The binder covers a patch of helices and loops on a DUF1878 domain-containing protein from Paenibacillus, where nonpolar side chains lie among polar and charged ones. It is a 71-residue minibinder that meets this surface with two helices and the loop between them.

Target sequence: MNKEIELLKYQIKLMKMVIGGDSYPYFMYLLDHEVTEDQTNLLNSLMISMNSRRRYLVDNREINDTTALISDNILNKLQNHGITVQELNVNSMPNYHEFCGYIDKIMNSDINPKYLLTAMHRQSMFSELCELLLKDS

Starting binder: GAAELIRRGLRQFSQGVRLYLATGNAEVDIAFIREAALDAQSKARDEATRRELERLAQQHIRIIERLDRAR

Predicted structure:
Amino acid sequence: MNKEIELLKYQIKLMKMVIGGDSYPYFMYLLDHEVTEDQTNLLNSLMISMNSRRRYLVDNREINDTTALISDNILNKLQNHGITVQELNVNSMPNYHEFCGYIDKIMNSDINPKYLLTAMHRQSMFSELCELLLKDS
Amino acid sequence: GAAELIRRGLRQFSQGVRLYLATGNAEVDIAFIREAALDAQSKARDEATRRELERLAQQHIRIIERLDRAR
Repeated sequence: MNKEIELLKYQIKLMKMVIGGDSYPYFMYLLDHEVTEDQTNLLNSLMISMNSRRRYLVDNREINDTTALISDNILNKLQNHGITVQELNVNSMPNYHEFCGYIDKIMNSDINPKYLLTAMHRQSMFSELCELLLKDS
Repeated sequence: GAAELIRRGLRQFSQGVRLYLATGNAEVDIAFIREAALDAQSKARDEATRRELERLAQQHIRIIERLDRAR
């Protein structure tokens, strides 16, 4: 078990050396910081909700349900991390402090929120939301 | 204009398929594409552009669904 894990860690290091490029900076950041699949799903779901909230507010629409596209399973996991549907549906623009709070709750302690947002932005994911949050940072 | 919105939408829909290849969570990755489509559609000035964005988003969602069934 321990030897198998150490071999996998070495194999991953070799793969990073072979890849070498910045074609997928978000995926590379996740790989470099050993972000799990579950953490990635939680992060992407939070970004979906925050982007929906930004979209409603930019159009001066009353916020209805920014979590409509997110499964109950993911919402339950978010709640277990202390992130509620109510806070995701607040009637205010997403902000950097809020994002840092989510990262603290769901991600490893070595995750830098600015670098994470920059990596997502460079990979064309949540581009306007990333710009909004980085500008607020 | 309209062409730029469609191009930006396509880039994001493409990232949704790449997310699926990386994470294998069809539900979350489809949700990403749907949100990207809604975002791009909110900026569109005409119905034809909104319909084209919807069509392209559905094309990418169907790719994910086919990949997921094959697993």

All structures and binding effects here are computed, not measured, and may be mistaken. Each variant is compared with the baseline, the best design up to that point, and every swap is in the binder.

## Variant 1

What does L38W/K43H do?

Prediction: The pair is tolerated, and the baseline stays. W38 keeps leucine's contact with target R55 and also reaches target L69. H43 trades lysine's salt bridge to target E128 for a hydrogen bond. Gains and losses may roughly cancel.

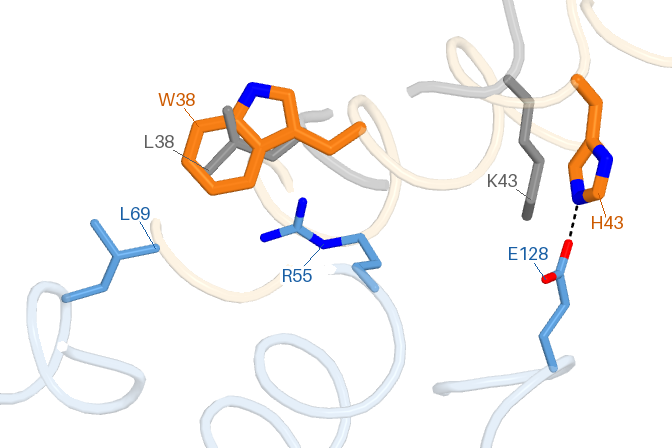
L38W/K43H beside target R55, L69 and E128, with old side chains gray, new ones orange and target residues blue. In every panel, a dashed line is a polar contact in that particular model; only those that persist from model to model count as bonds in the text.

## Variant 2

How does T23E/E27R/K43P fare?

Prediction: It is severely damaging, and no reliable bound arrangement emerges. In the baseline, T23 touches target T40, E27 touches target S71, and K43 pairs with target E128. Proline removes that charge pair and could distort the second helix, though any of the swaps may be responsible.

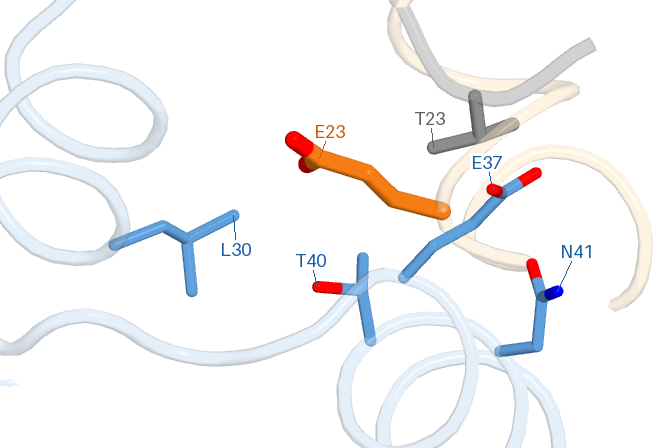
T23E, drawn on the baseline's pose, near target L30, E37, T40 and N41.

## Variant 3

What follows from T23S/E35Y/D39H?

Prediction: The set is very damaging, leaving the binder's position uncertain. Baseline E35 and D39 both hydrogen-bond to target N51 and form salt bridges with target R55 and R54, respectively. Losing both acids beside these arginines is a plausible cause, but the trimming of T23 may also contribute.

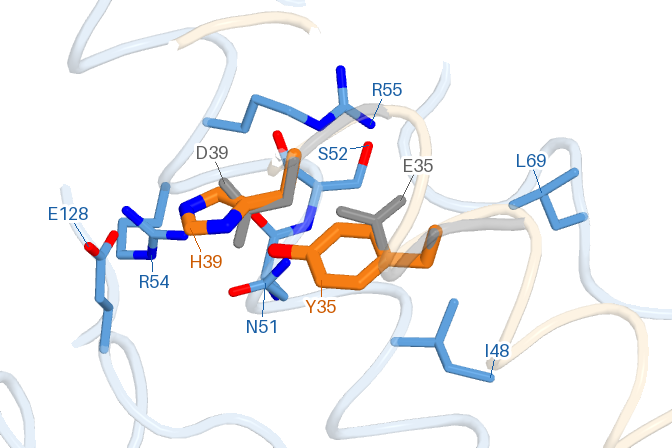
E35Y/D39H on the baseline's pose, with target I48, N51, S52, R54, R55, L69 and E128.

## Variant 4

What about Q12I/E27Q/V28A?

Prediction: Heavy damage results, with no dependable model of the complex. Baseline Q12 only grazes the target, E27 meets target S71, and V28 rests against target N41 and I74. Alanine might leave a gap there, although its effect is not isolated.

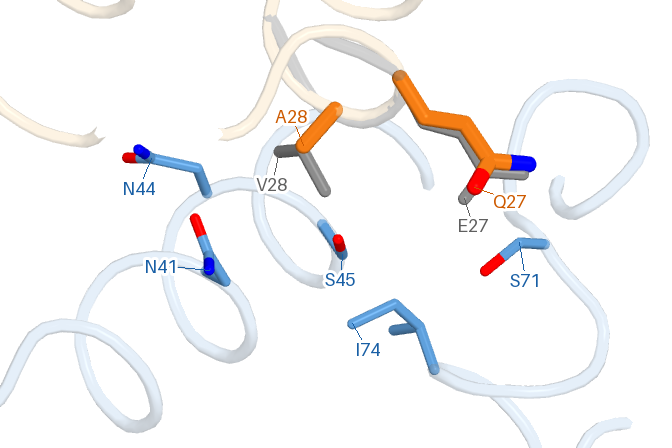
V28A/E27Q on the baseline's pose, with target N41, N44, S45, S71 and I74.

## Variant 5

How does Q12M/E35D/L38I compare?

Prediction: It is damaging. M12 remains marginal, and I38 still touches target R55. The shorter D35 keeps its links to target N51 and R55 but no longer reaches target S52. Glutamate's length may therefore matter, though the three swaps cannot be separated.

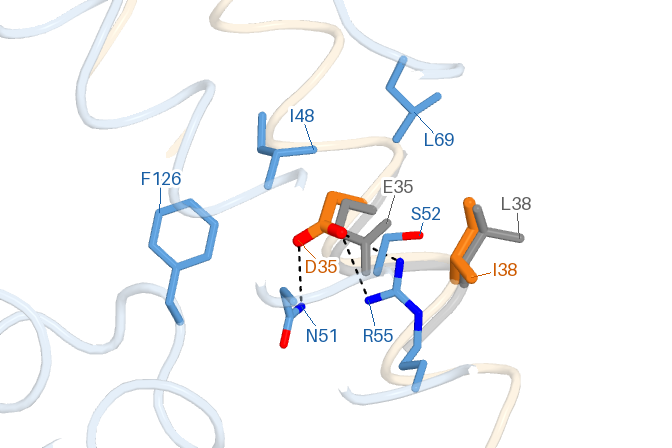
E35D/L38I among target I48, N51, S52, R55, L69 and F126.

## Variant 6

What happens with Q15E/L19A/E27A?

Prediction: This combination is highly damaging, and the binder finds no convincing placement. Baseline Q15 hydrogen-bonds to target Q123, L19 lies against target F27 and M125, and E27 touches target S71. Glutamate cannot donate a hydrogen bond as an amide can, and the alanines offer less surface, so several losses may add up.

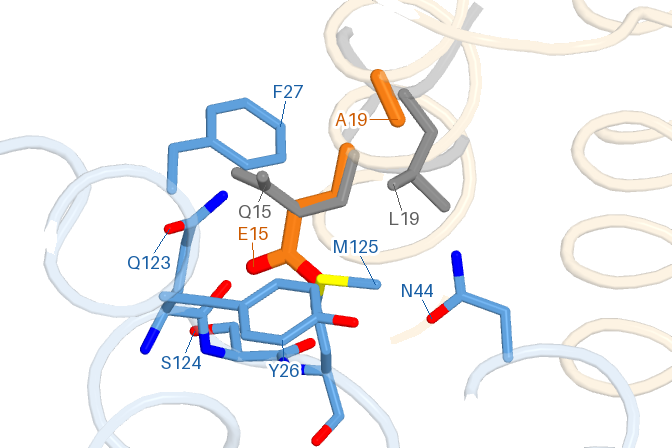
Q15E/L19A on the baseline's pose, near target Y26, F27, N44, Q123, S124 and M125.

## Variant 7

What does F32Y change?

Prediction: The swap is tolerated, without displacing the baseline. Either ring sits against target M125 and F126, and the added hydroxyl makes no new hydrogen bond to the target. The site appears to accept both aromatics.

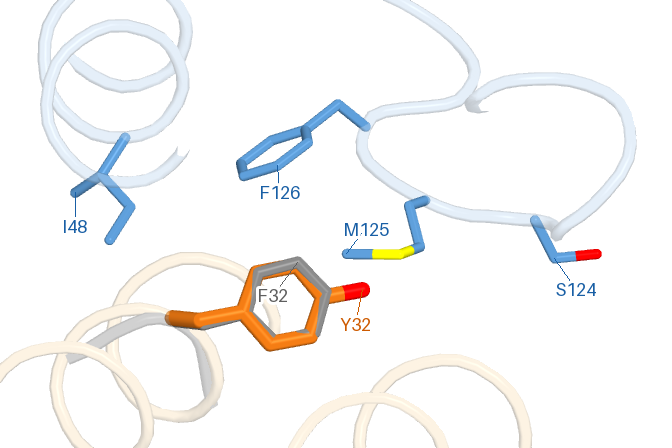
F32Y beside target I48, S124, M125 and F126.

## Variant 8

What comes of Q15N/A22I/N25S?

Prediction: The trio is advantageous and becomes the baseline. N15 keeps the hydrogen bond to target Q123 and adds another to that residue's backbone. I22 presents more nonpolar surface than alanine to target F27, while S25 largely withdraws from target N41. Any of these could contribute to the gain.

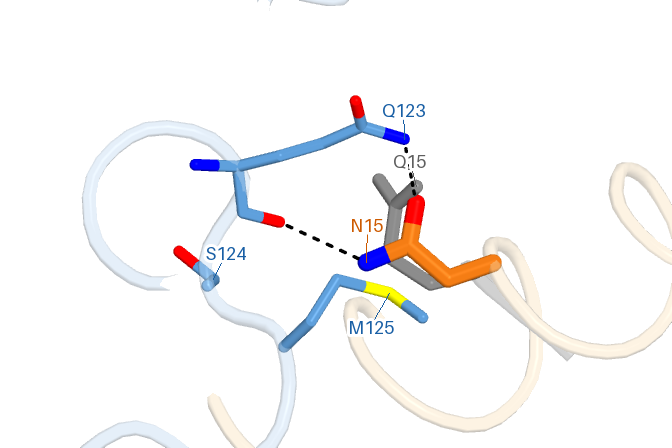
Q15N beside target Q123, S124 and M125.

## Variant 9

How does A31Y/L38W turn out?

Prediction: It is severely damaging, with no trustworthy bound pose. Baseline A31 sits against target L69, and L38 against target R55. Since L38W is tolerated in variant 1, albeit in different company, the likelier problem is tyrosine crowding the space that alanine fits.

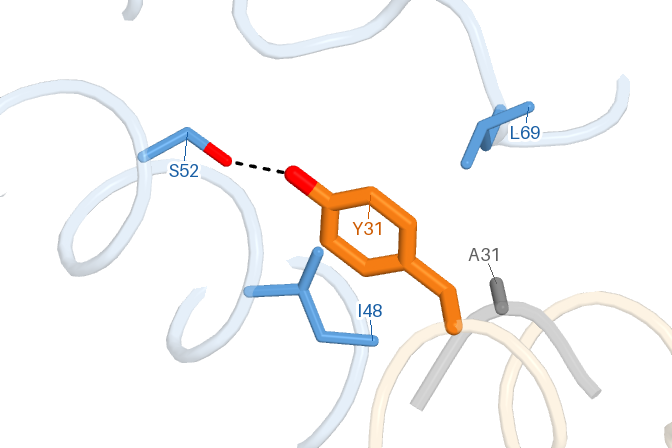
A31Y near target I48, S52 and L69.

## Variant 10

What is the effect of L38F?

Prediction: The swap is damaging. Phenylalanine touches target R55 just as leucine does, so the contacts offer no clear explanation. Bulk alone is an unlikely reason, given that the larger tryptophan is tolerated in variant 1.

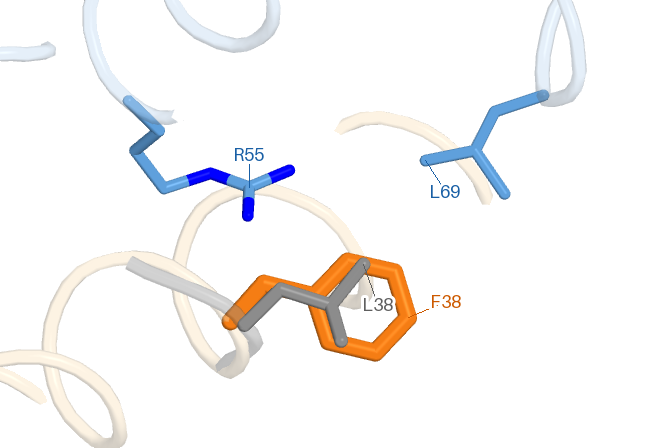
L38F near target R55 and L69.

## Variant 11

Where does R18L/F32Y lead?

Prediction: This pair is advantageous and is carried forward. L18 gives up arginine's hydrogen bond to target Y24 but stays against the rings of target Y24 and F27, a natural setting for a nonpolar side chain. Y32 preserves the contacts with target I48, M125 and F126. The earlier neutrality of F32Y points toward R18L, which is never tested alone.

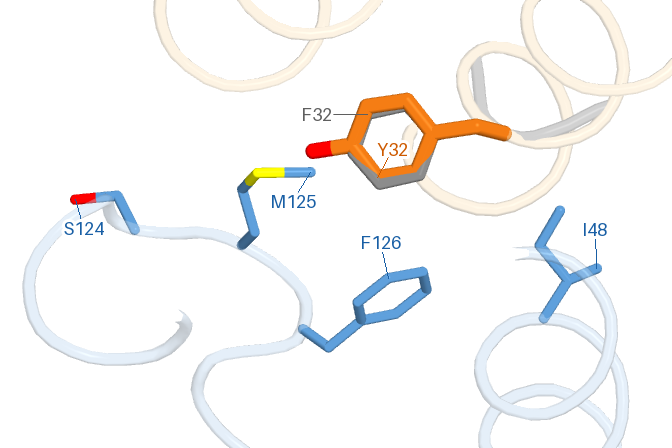
F32Y with target I48, S124, M125 and F126.

## Variant 12

What does S42R do?

Prediction: It is damaging. Serine only brushes target R55, whereas arginine forms a salt bridge with target D59 but brings its positive charge near target R54. Elsewhere, binder E27 loses a hydrogen bond to target S71, and binder V28 parts from target N41 and I74. These costs may outweigh the new bridge.

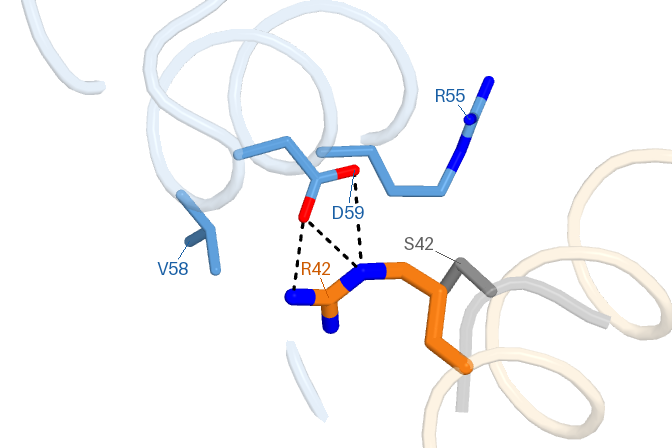
S42R near target R55, V58 and D59.

## Variant 13

How does D29A fare?

Prediction: The swap is advantageous and joins the baseline. Neither side chain holds a lasting contact with the target, so the benefit is probably indirect, perhaps because alanine favors a helix more than aspartate does. Binder L19 also shifts from target F27 and M125 to target N44, and binder S42 settles against target R55.

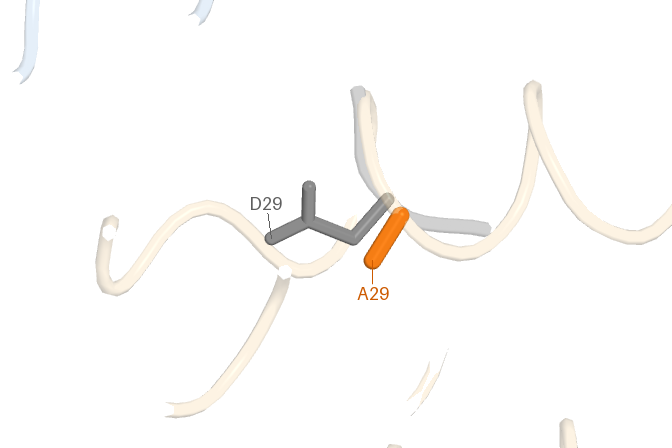
D29A, with no target residue close enough to be drawn.

## Variant 14

What happens with Q12A?

Prediction: It is tolerated, and the baseline is unchanged. Glutamine and alanine both just skim target S124, suggesting that this side chain contributes little to the interface.

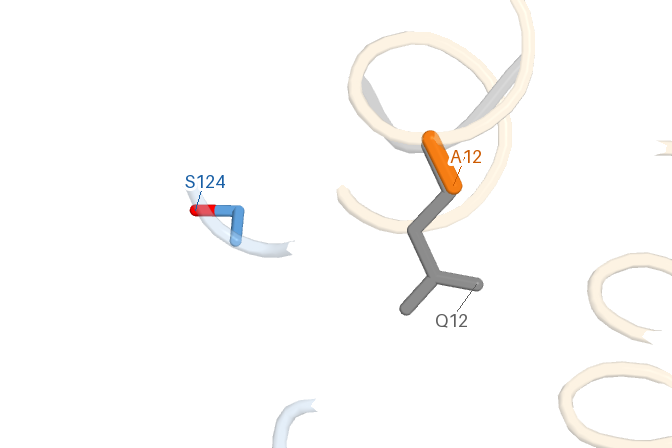
Q12A beside target S124.

## Variant 15

What about Q12A/A36M/S42R?

Prediction: Together they are advantageous, giving a new baseline. A12 sits clear of the target, while M36 reaches target F126, which alanine does not. R42, though near target R54, lies along target R55 and V58 and forms salt bridges with both target D59 and E128. Q12A alone is neutral and S42R is damaging on an earlier baseline, so the gain may come from methionine's nonpolar contact, a better-seated arginine, or both.

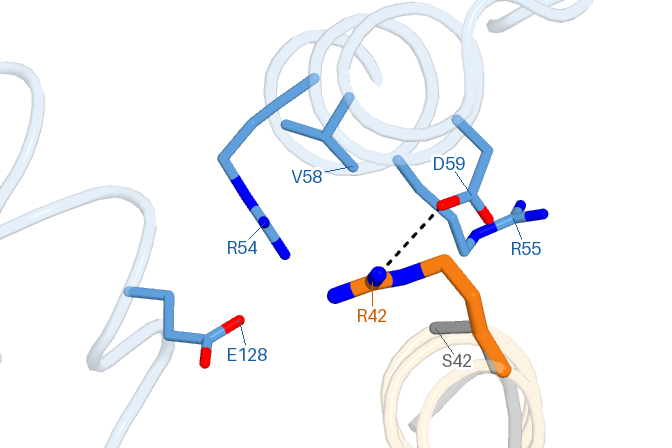
S42R among target R54, R55, V58, D59 and E128.

## Variant 16

What follows from S25L?

Prediction: The swap is damaging. Leucine makes fuller contact with target N41 than serine does, but binder R42 loses its salt bridge to target E128. A nonpolar side chain may be a poor match for this loop position beside a polar amide.

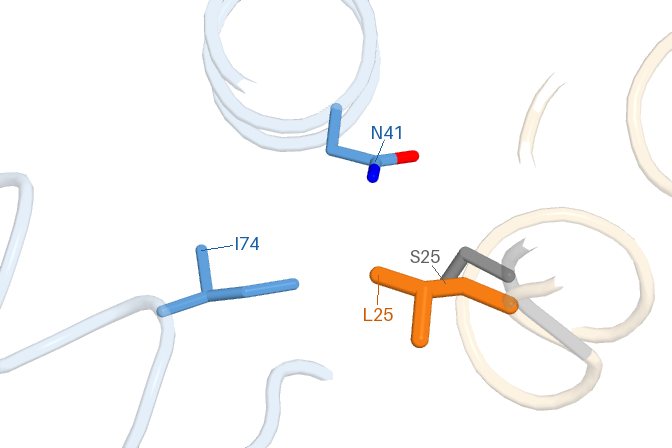
S25L near target N41 and I74.

## Variant 17

How does K43Q compare?

Prediction: It is damaging. Lysine rests against target E128 and forms a salt bridge with it, while neutral glutamine scarcely reaches it. A firm polar link seems to be what counts, since the hydrogen-bonding histidine of variant 1 is tolerated.

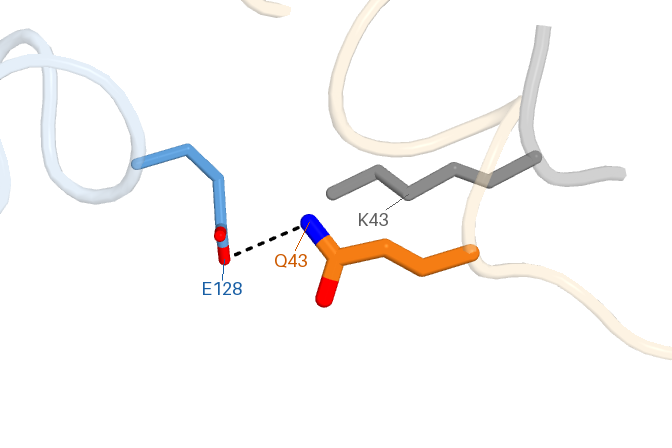
K43Q beside target E128.

## The final design

Variant 15 is the best overall, predicted to be far better than the start and to have a confidently modelled interface. It carries Q12A/Q15N/R18L/A22I/N25S/D29A/F32Y/A36M/S42R.

Final binder: GAAELIRRGLRAFSNGVLLYLITGSAEVAIAYIREMALDAQRKARDEATRRELERLAQQHIRIIERLDRAR

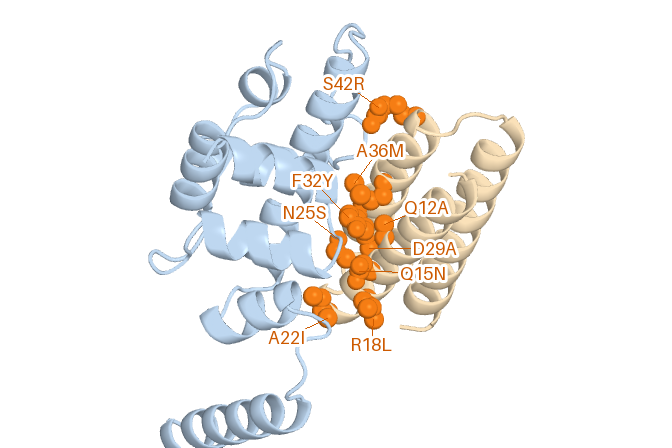
The final complex, with the target pale blue, the binder pale orange and side chains that differ from the start as orange spheres.

## What this target wants

On the binder's first helix, the predictions favor a short amide at 15 to hydrogen-bond with target Q123, and nonpolar side chains at 18 and 22 against target Y24 and F27. On the second helix, they favor valine at 28 against target N41 and I74, a small residue at 31 facing target L69, and an aromatic at 32 with methionine at 36 around target F126. Alanine is preferred to aspartate at 29, outside the interface.

The favored charged face pairs binder E35 and D39 with target N51, R54 and R55, keeps leucine at 38, and sets binder K43 against target E128. Binder R42 adds a link to target D59 but is favored only in combination.

The predictions argue against phenylalanine at 38, leucine at 25 and glutamine at 43. More tentatively, because these swaps are tested in groups, they discourage bulk at 31, proline at 43, shrinking 19 or 28, and shortening or removing the acid at 35.